# Shaping a minibinder against a bacterial N-acetyltransferase domain-containing protein

A helical tyrosine marks the site on this target, a bacterial N-acetyltransferase domain-containing protein. Both helices of the 93-residue starting binder reach its ring, as does the binder's C-terminal loop. All structures and binding effects here are computed estimates that await experimental confirmation.

Target sequence: MIRPFQKEDMEPVIQIWLESSIQAHNFISEDFWTAKAKDMRAIYLPAAETYVYEDVDDVNGFISLYENTIAAIFVSPCCQGKGIGKELIAKAKELRKTLQLTVYKANHKSISFYEKCGFRFLSEQQDEHTGFTELVMIFP

Starting binder: SEEERQRTIEILYKAIATVLMEIYKLKVAINNLKVAYIELKELGENKAANIAKKAVEKLEKEKKKAYKIKRELNKERAKVRGEEVIDIDPLFN

Modelled complex:
């Protein structure tokens, strides 16, 4: 079930983000993630419009919007492949007539997922922080 | 004092959040203009398409300026906290 983010969801959402990020970037120190968790709590989540996917007693995923941008979509590693990401995208489509996002060009799995969700390529650009090539994708 | 330090950190958080929101507004505007450019080109409206293209270029420059300001604010916050902060956006796809 998808519902609006509530204050009590902060720590579960941070945990999902942290677990997913550590799994993707295991060479980065825990001190780095601890510092970024502070930014998530103080800057990024308070500024966002966030919805959570809840299954009985657990929050298993979330999606965060800034304007018409999907700024974040994360599904707990243990729950991936169950259609949770698709349901979170469907919620964003209910809330916005048009959507946009960026994804690293090398992240072929996510690009395929977004294409299956009806997103299409708009342009290439360089990520302002890393310099890596990223794609802008739009819906519809 | 520790109270002044924490106050400074809080002010910097709010300033960073403000710049972040401006960046996302610029991202949306830029991408909407890119769509407009493509559609105007398909209709053969080349003068209007060029205006949209110039608008994209102008807003891309403003977005770069906003990112620079955000990086500077992040550096000041890291300095006040006594920490090294890697300038990587924790929300990325």
């Amino acid at each position: 079930m998808i519902r609006p983010f509530q204050k009590e969801d902060m720590e579960p959402v941070i945990q999902i983000w942290l677990e997913s990020s550590i799994q993707a970037h295991n060479f980065i120190s825990e001190d780095f993630w601890t510092a970024k968790a502070k930014d998530m709590r103080a800057i990024y989540l308070p500024a966002a419009e966030t919805y959570v996917y809840e299954d009985v007693d657990d929050v298993n995923g979330f999606i965060s919007l800034y304007e018409n941008t999907i700024a974040a979509i994360f599904v707990s590693p243990c729950c991936q492949g169950k259609g949770i990401g698709k349901e979170l995208i469907a919620k964003a489509k209910e809330l916005r007539k048009t959507l946009q996002l960026t994804v690293y060009k090398a992240n072929h799995k996510s690009i395929s997922f977004y294409e299956k969700c009806g997103f299409r390529f708009l342009s290439e650009q360089q990520d302002e922080h890393t310099g890596f090539t990223e794609l802008v994708m739009i819906f519809p | 004092s520790e109270e002044e330090r924490q106050r400074t950190i809080e002010i910097l958080y709010k300033a960073i959040a403000t710049v972040l929101m401006e960046i996302y507004k610029l991202k949306v505007a830029i991408n909407n203009l890119k769509v407009a450019y493509i559609e105007l080109k398909e209709l053969g409206e080349n003068k209007a398409a060029n205006i949209a293209k110039k608008a994209v270029e102008k807003l891309e420059k403003e977005k770069k300026k906003a990112y620079k300001i955000k990086r500077e604010l992040n550096k000041e916050r890291a300095k006040v906290r006594g920490e090294e902060v890697i300038d990587i956006d924790p929300l990325f796809n």

That tyrosine is target Tyr44. Every mutation is made in the binder, and each trial is compared with the template, the best design so far.

## The helices

Trial 1. Does the variant with p.Val28Glu and p.Tyr67Asn retain, exceed or fall short of the template's binding?

Prediction: It roughly retains it, and the template stays. Binder Glu28 keeps valine's contact with target Gln100 and adds hydrogen bonding to target Asn68. The shorter Asn67 hardly reaches target Glu128, where tyrosine rested, and binder Lys70 loses its hydrogen bond to target Tyr44. Gains and losses may cancel.

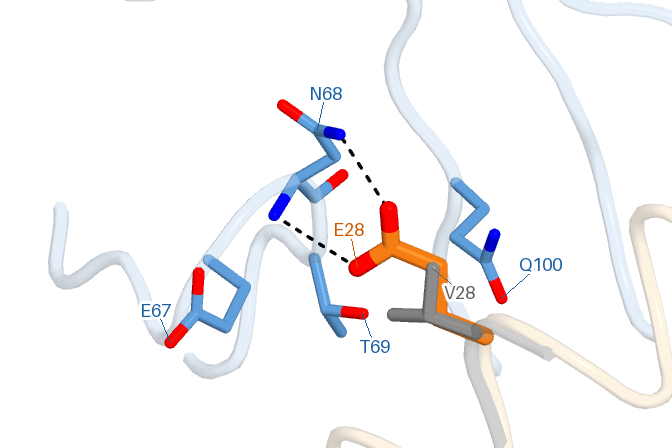
The p.Val28Glu site, with the old side chain gray, the new one orange and target Glu67, Asn68, Thr69 and Gln100 blue. Only one of the repeated predictions is pictured each time, with dashes for its possible hydrogen bonds; only those that persist from model to model count as bonds in the text.

Trial 2. Should we expect p.Ile16Lys to leave binding intact, or change it?

Prediction: Binding is about intact, and the template keeps isoleucine. Hydrophobic contact with target Ile43 gives way to a positive charge near target Lys36. The binder shifts, perhaps compensating as its Ala17 meets target Ile43 and its Tyr13 hydrogen-bonds to target Asp39.

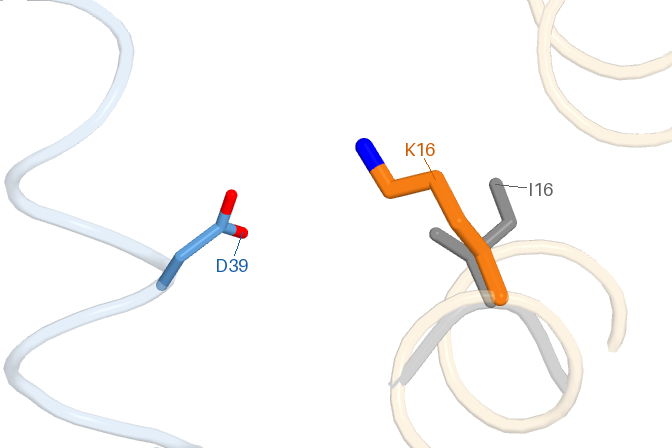
The p.Ile16Lys site and target Asp39, with the old binder laid onto the new pose.

Trial 3. How do p.Lys70Asn and p.Asp87Thr affect binding?

Prediction: They erode it severely. Binder Asn70 lacks lysine's reach and its hydrogen bond to target Tyr44, while Thr87 settles against target His129, which aspartate only grazed. The binder's first helix also loses packing on target Ile43 and Tyr44, a plausible cost that cannot be assigned to either mutation alone.

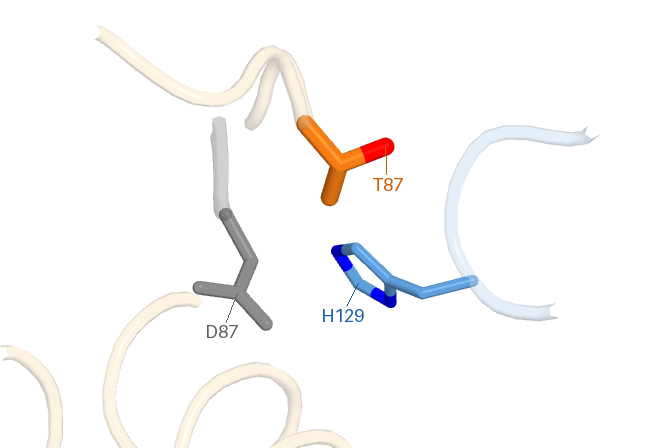
The p.Asp87Thr site with target His129.

## The loop and its neighbouring helices

Trial 4. If p.Ile86Leu and p.Ile88Glu were the only differences from the template, would binding remain the same?

Prediction: No, it would decrease. Binder Leu86 still lies against target Phe32, but both positions lose backbone hydrogen bonding to target Lys36, and the binder moves. Glu88 only brushes the target, suggesting that a charge is poorly suited beside this aromatic surface.

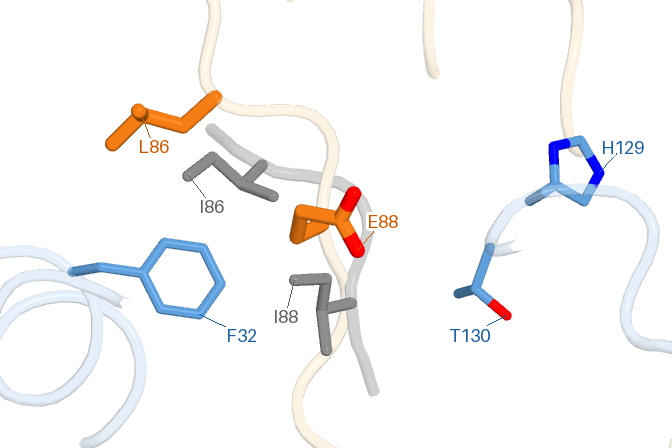
The p.Ile86Leu and p.Ile88Glu sites with target Phe32, His129 and Thr130.

Trial 5. Does combining p.Met21Tyr and p.Glu83Ser match, exceed or fall short of the template's binding?

Prediction: It falls far short. Binder residue 21 leaves target Tyr66 for Ile43, Tyr44 and Ala47, while Ser83 loses glutamate's salt bridge to target Lys38. The bulky ring may drive the accompanying shift, which takes binder Tyr13 and Ile16 off target Ile43.

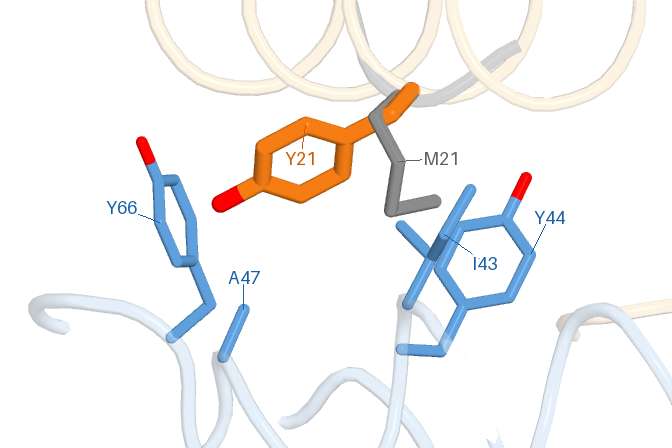
The p.Met21Tyr site with target Ile43, Tyr44, Ala47 and Tyr66, the old binder overlaid on the new pose.

Trial 6. Should p.Asp89Val preserve binding, or change it?

Prediction: It changes it, much for the worse. Aspartate lies against target Tyr44, whereas valine meets target Phe32, Lys36 and His129. The branched, nonpolar side chain may redirect the loop: the pose shifts, and binder Tyr13 and Ile16 again leave target Ile43.

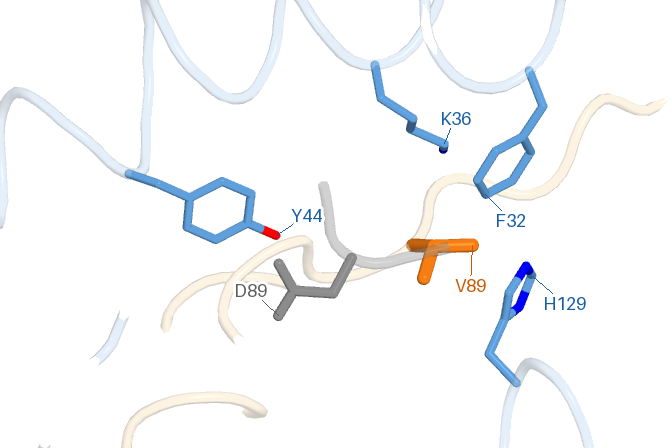
The p.Asp89Val site with target Phe32, Lys36, Tyr44 and His129.

Trial 7. What do p.Lys70Phe and p.Phe92Lys do to binding?

Prediction: They boost it, and both enter the template. Binder Phe92 touched target His25 and Tyr104. Lysine keeps the Tyr104 contact, hydrogen-bonds to target Thr102 and forms salt bridges with target Asp127 and Glu134. A long carbon chain with a positive tip seems well matched to this aromatic, acidic patch.

Binder Phe70 gives up the bond to target Tyr44 and rests on target His129. Elsewhere, binder Lys64 pairs with target Glu128, and the loop trades backbone bonding to target Lys36 for contacts with target Trp33 and His129. Neither mutation can claim sole credit.

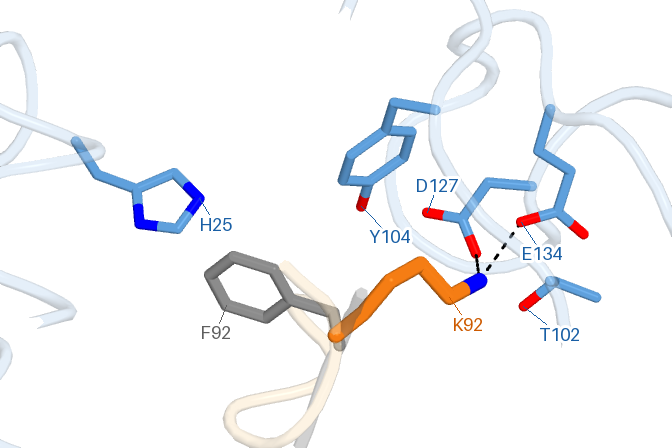
The p.Phe92Lys site with target His25, Thr102, Tyr104, Asp127 and Glu134.

Trial 8. With p.Glu83Asp as the only difference, would binding stay the same?

Prediction: No, it would increase, so Asp83 is carried forward. The shorter acid loses the salt bridge to target Lys38 and only skims target Ala35. These contacts do not explain the gain.

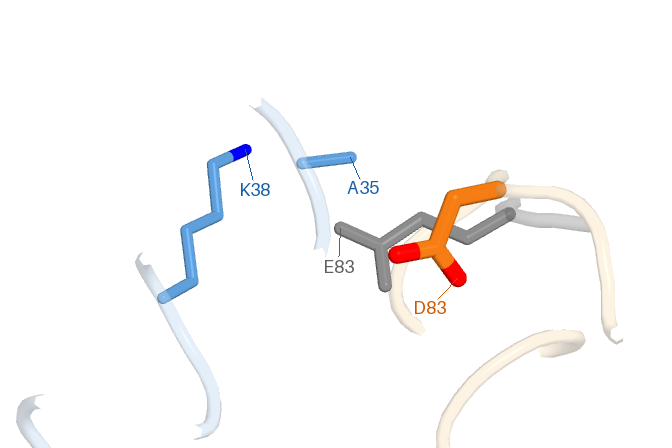
The p.Glu83Asp site with target Ala35 and Lys38.

## Polar positions on the helices

Trial 9. Does p.Arg77Leu retain, exceed or fall short of the template's binding?

Prediction: It approximately retains it, and arginine stays. On the binder's second helix, Arg77 forms a salt bridge with target Asp39 but sits near target Lys36. Leucine scarcely contacts the target, so removing an attraction and a repulsion together may balance out.

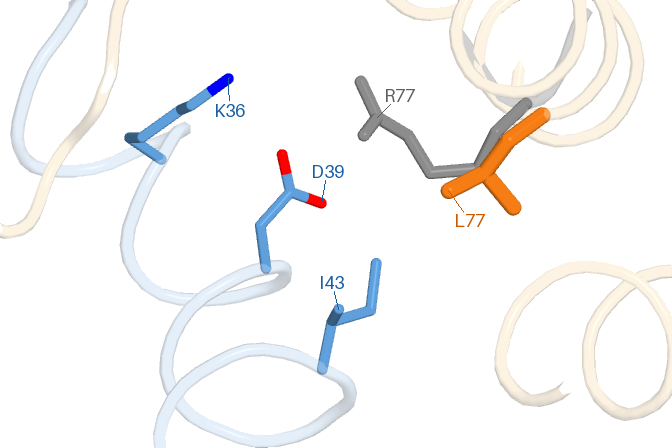
The p.Arg77Leu site with target Lys36, Asp39 and Ile43.

Trial 10. Should we expect p.Asn31His and p.Asn32His to alter binding?

Prediction: Yes, greatly for the worse. Binder Asn31 hydrogen-bonds to target Gln100 and lies against target Leu122, while Asn32 is barely involved. The larger rings may not fit, but the variant cannot be placed reliably, so its contacts are unknown.

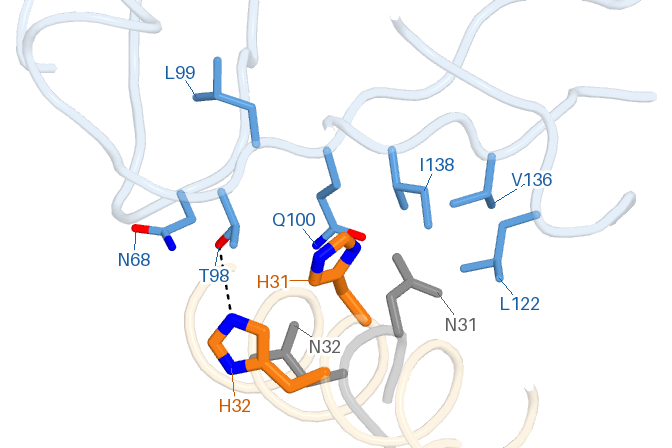
The p.Asn31His and p.Asn32His sites with target residues including Asn68, Gln100, Leu122 and Val136.

## Along the loop

Trial 11. How does binding respond to p.Ile86Val and p.Asp89Thr?

Prediction: It erodes sharply. Binder residue 86 moves from target Phe32 to Ala35, and binder residues 87 and 89 lose their hold on target His129. Threonine branches near the backbone, like valine in trial 6, so position 89 may dislike that shape, although shortening Ile86 could also contribute.

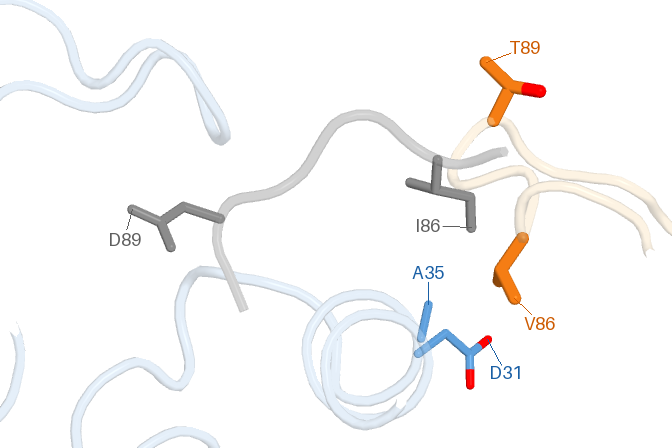
The p.Ile86Val and p.Asp89Thr sites with target Asp31 and Ala35, the old binder overlaid on the new pose.

Trial 12. If only p.Asp83Pro were introduced, would binding remain the same?

Prediction: No, it would drop steeply. Aspartate's faint contact with target Ala35 disappears, and the binder shifts, its Tyr13 and Ile16 leaving target Ile43. With so little direct contact at stake, proline's restricted backbone is a likely cause.

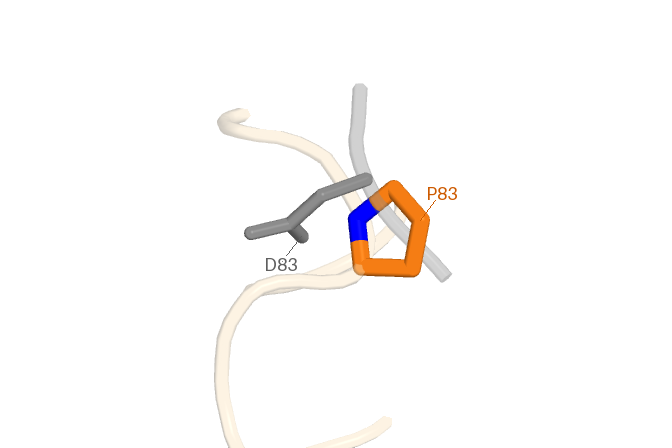
The p.Asp83Pro site, with the old binder laid onto the new pose.

## Around target Tyr66

Trial 13. Does p.Leu91Val equal, exceed or fall short of the template's binding?

Prediction: It falls short. Valine keeps leucine's contacts with target Met40, Ala71 and Ala72 but misses target Tyr44 and Tyr66, probably being too short to fill the pocket. Next door, binder Lys92 loses its hydrogen bond to target Thr102.

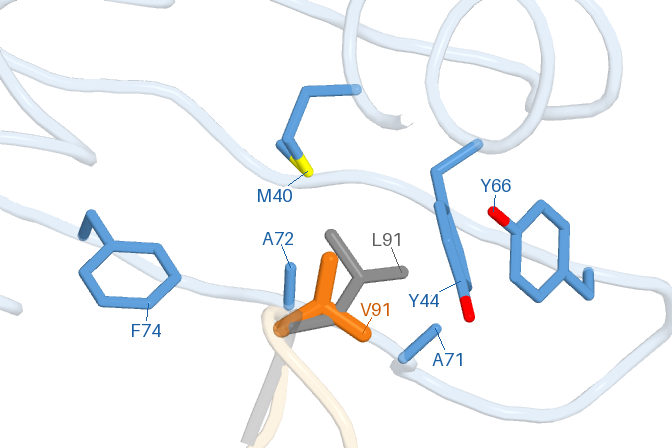
The p.Leu91Val site with target Met40, Tyr44, Tyr66, Ala71, Ala72 and Phe74.

Trial 14. Should p.Tyr24Phe leave binding intact, or change it?

Prediction: It weakens it greatly. Without its hydroxyl, the ring still meets target Tyr66 and Ala71 but loses Thr69. Contacts rearrange along the first helix, with binder Leu20 leaving target Tyr66. The hydroxyl may help seat this helix, though no hydrogen bond from it is evident.

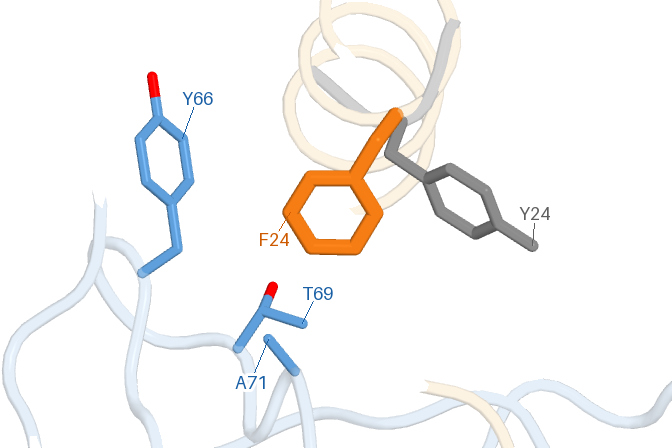
The p.Tyr24Phe site with target Tyr66, Thr69 and Ala71, the old binder overlaid on the new pose.

## The loop and the first helix

Trial 15. What effect does p.Val85Tyr have on binding?

Prediction: It boosts it, and Tyr85 joins the template. Neither side chain makes lasting contact with the target from this loop position, so the contacts leave the gain unexplained.

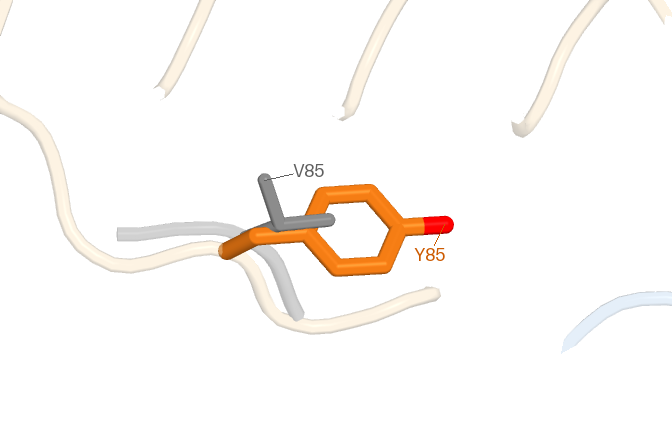
The p.Val85Tyr site on the binder.

Trial 16. With only p.Val28Asp and p.Ile88Gly added, would binding be unchanged?

Prediction: No, it would decrease. Where valine simply touched target Gln100, Asp28 hydrogen-bonds to it and to target Asn68, but approaches the like charge of target Glu67. Gly88 gains a backbone bond to target Lys36 while losing isoleucine's packing against target His25, Phe32 and Trp33. Either cost could outweigh the new bonds.

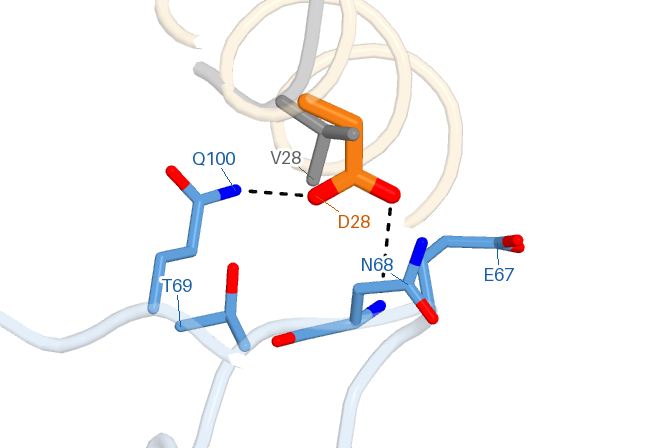
The p.Val28Asp site with target Glu67, Asn68, Thr69 and Gln100.

## The whole interface

The best design carries p.Lys70Phe, p.Glu83Asp, p.Val85Tyr and p.Phe92Lys. Its interface is confidently modelled, and its predicted binding is far better than the starting binder's.

Final binder: SEEERQRTIEILYKAIATVLMEIYKLKVAINNLKVAYIELKELGENKAANIAKKAVEKLEKEKKKAYKIFRELNKERAKVRGDEYIDIDPLKN

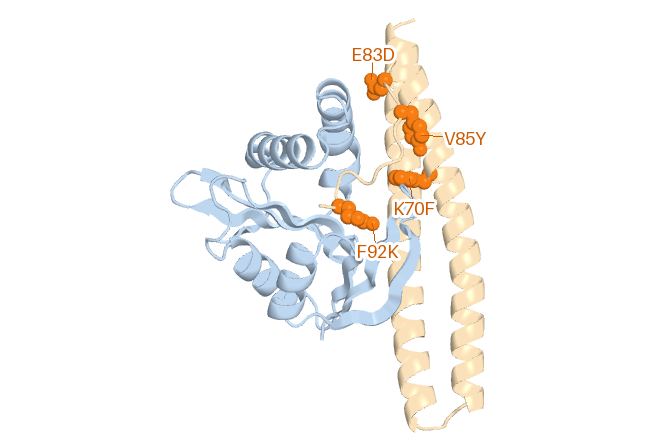
The final complex, with the target pale blue, the binder pale orange and side chains that differ from the start as orange spheres.

In the binder's loop, the predictions favor leucine at 91 between target Tyr44 and Tyr66, isoleucines at 86 and 88 against target Phe32, and aspartate at 89. They favor Lys92 beside target Asp127 and Glu134, tested only together with helical Phe70. Binder Asp83 and Tyr85 help for reasons that remain unclear.

On the first helix, they favor Tyr24 with its hydroxyl, flexible Met21 and small polar asparagines at 31 and 32. Binder positions 16 and 77 appear more tolerant. The predictions argue against proline at 83, a shorter side chain at 91 and valine at 89, and, less certainly because the mutations were paired, against threonine at 89 and glutamate or glycine at 88.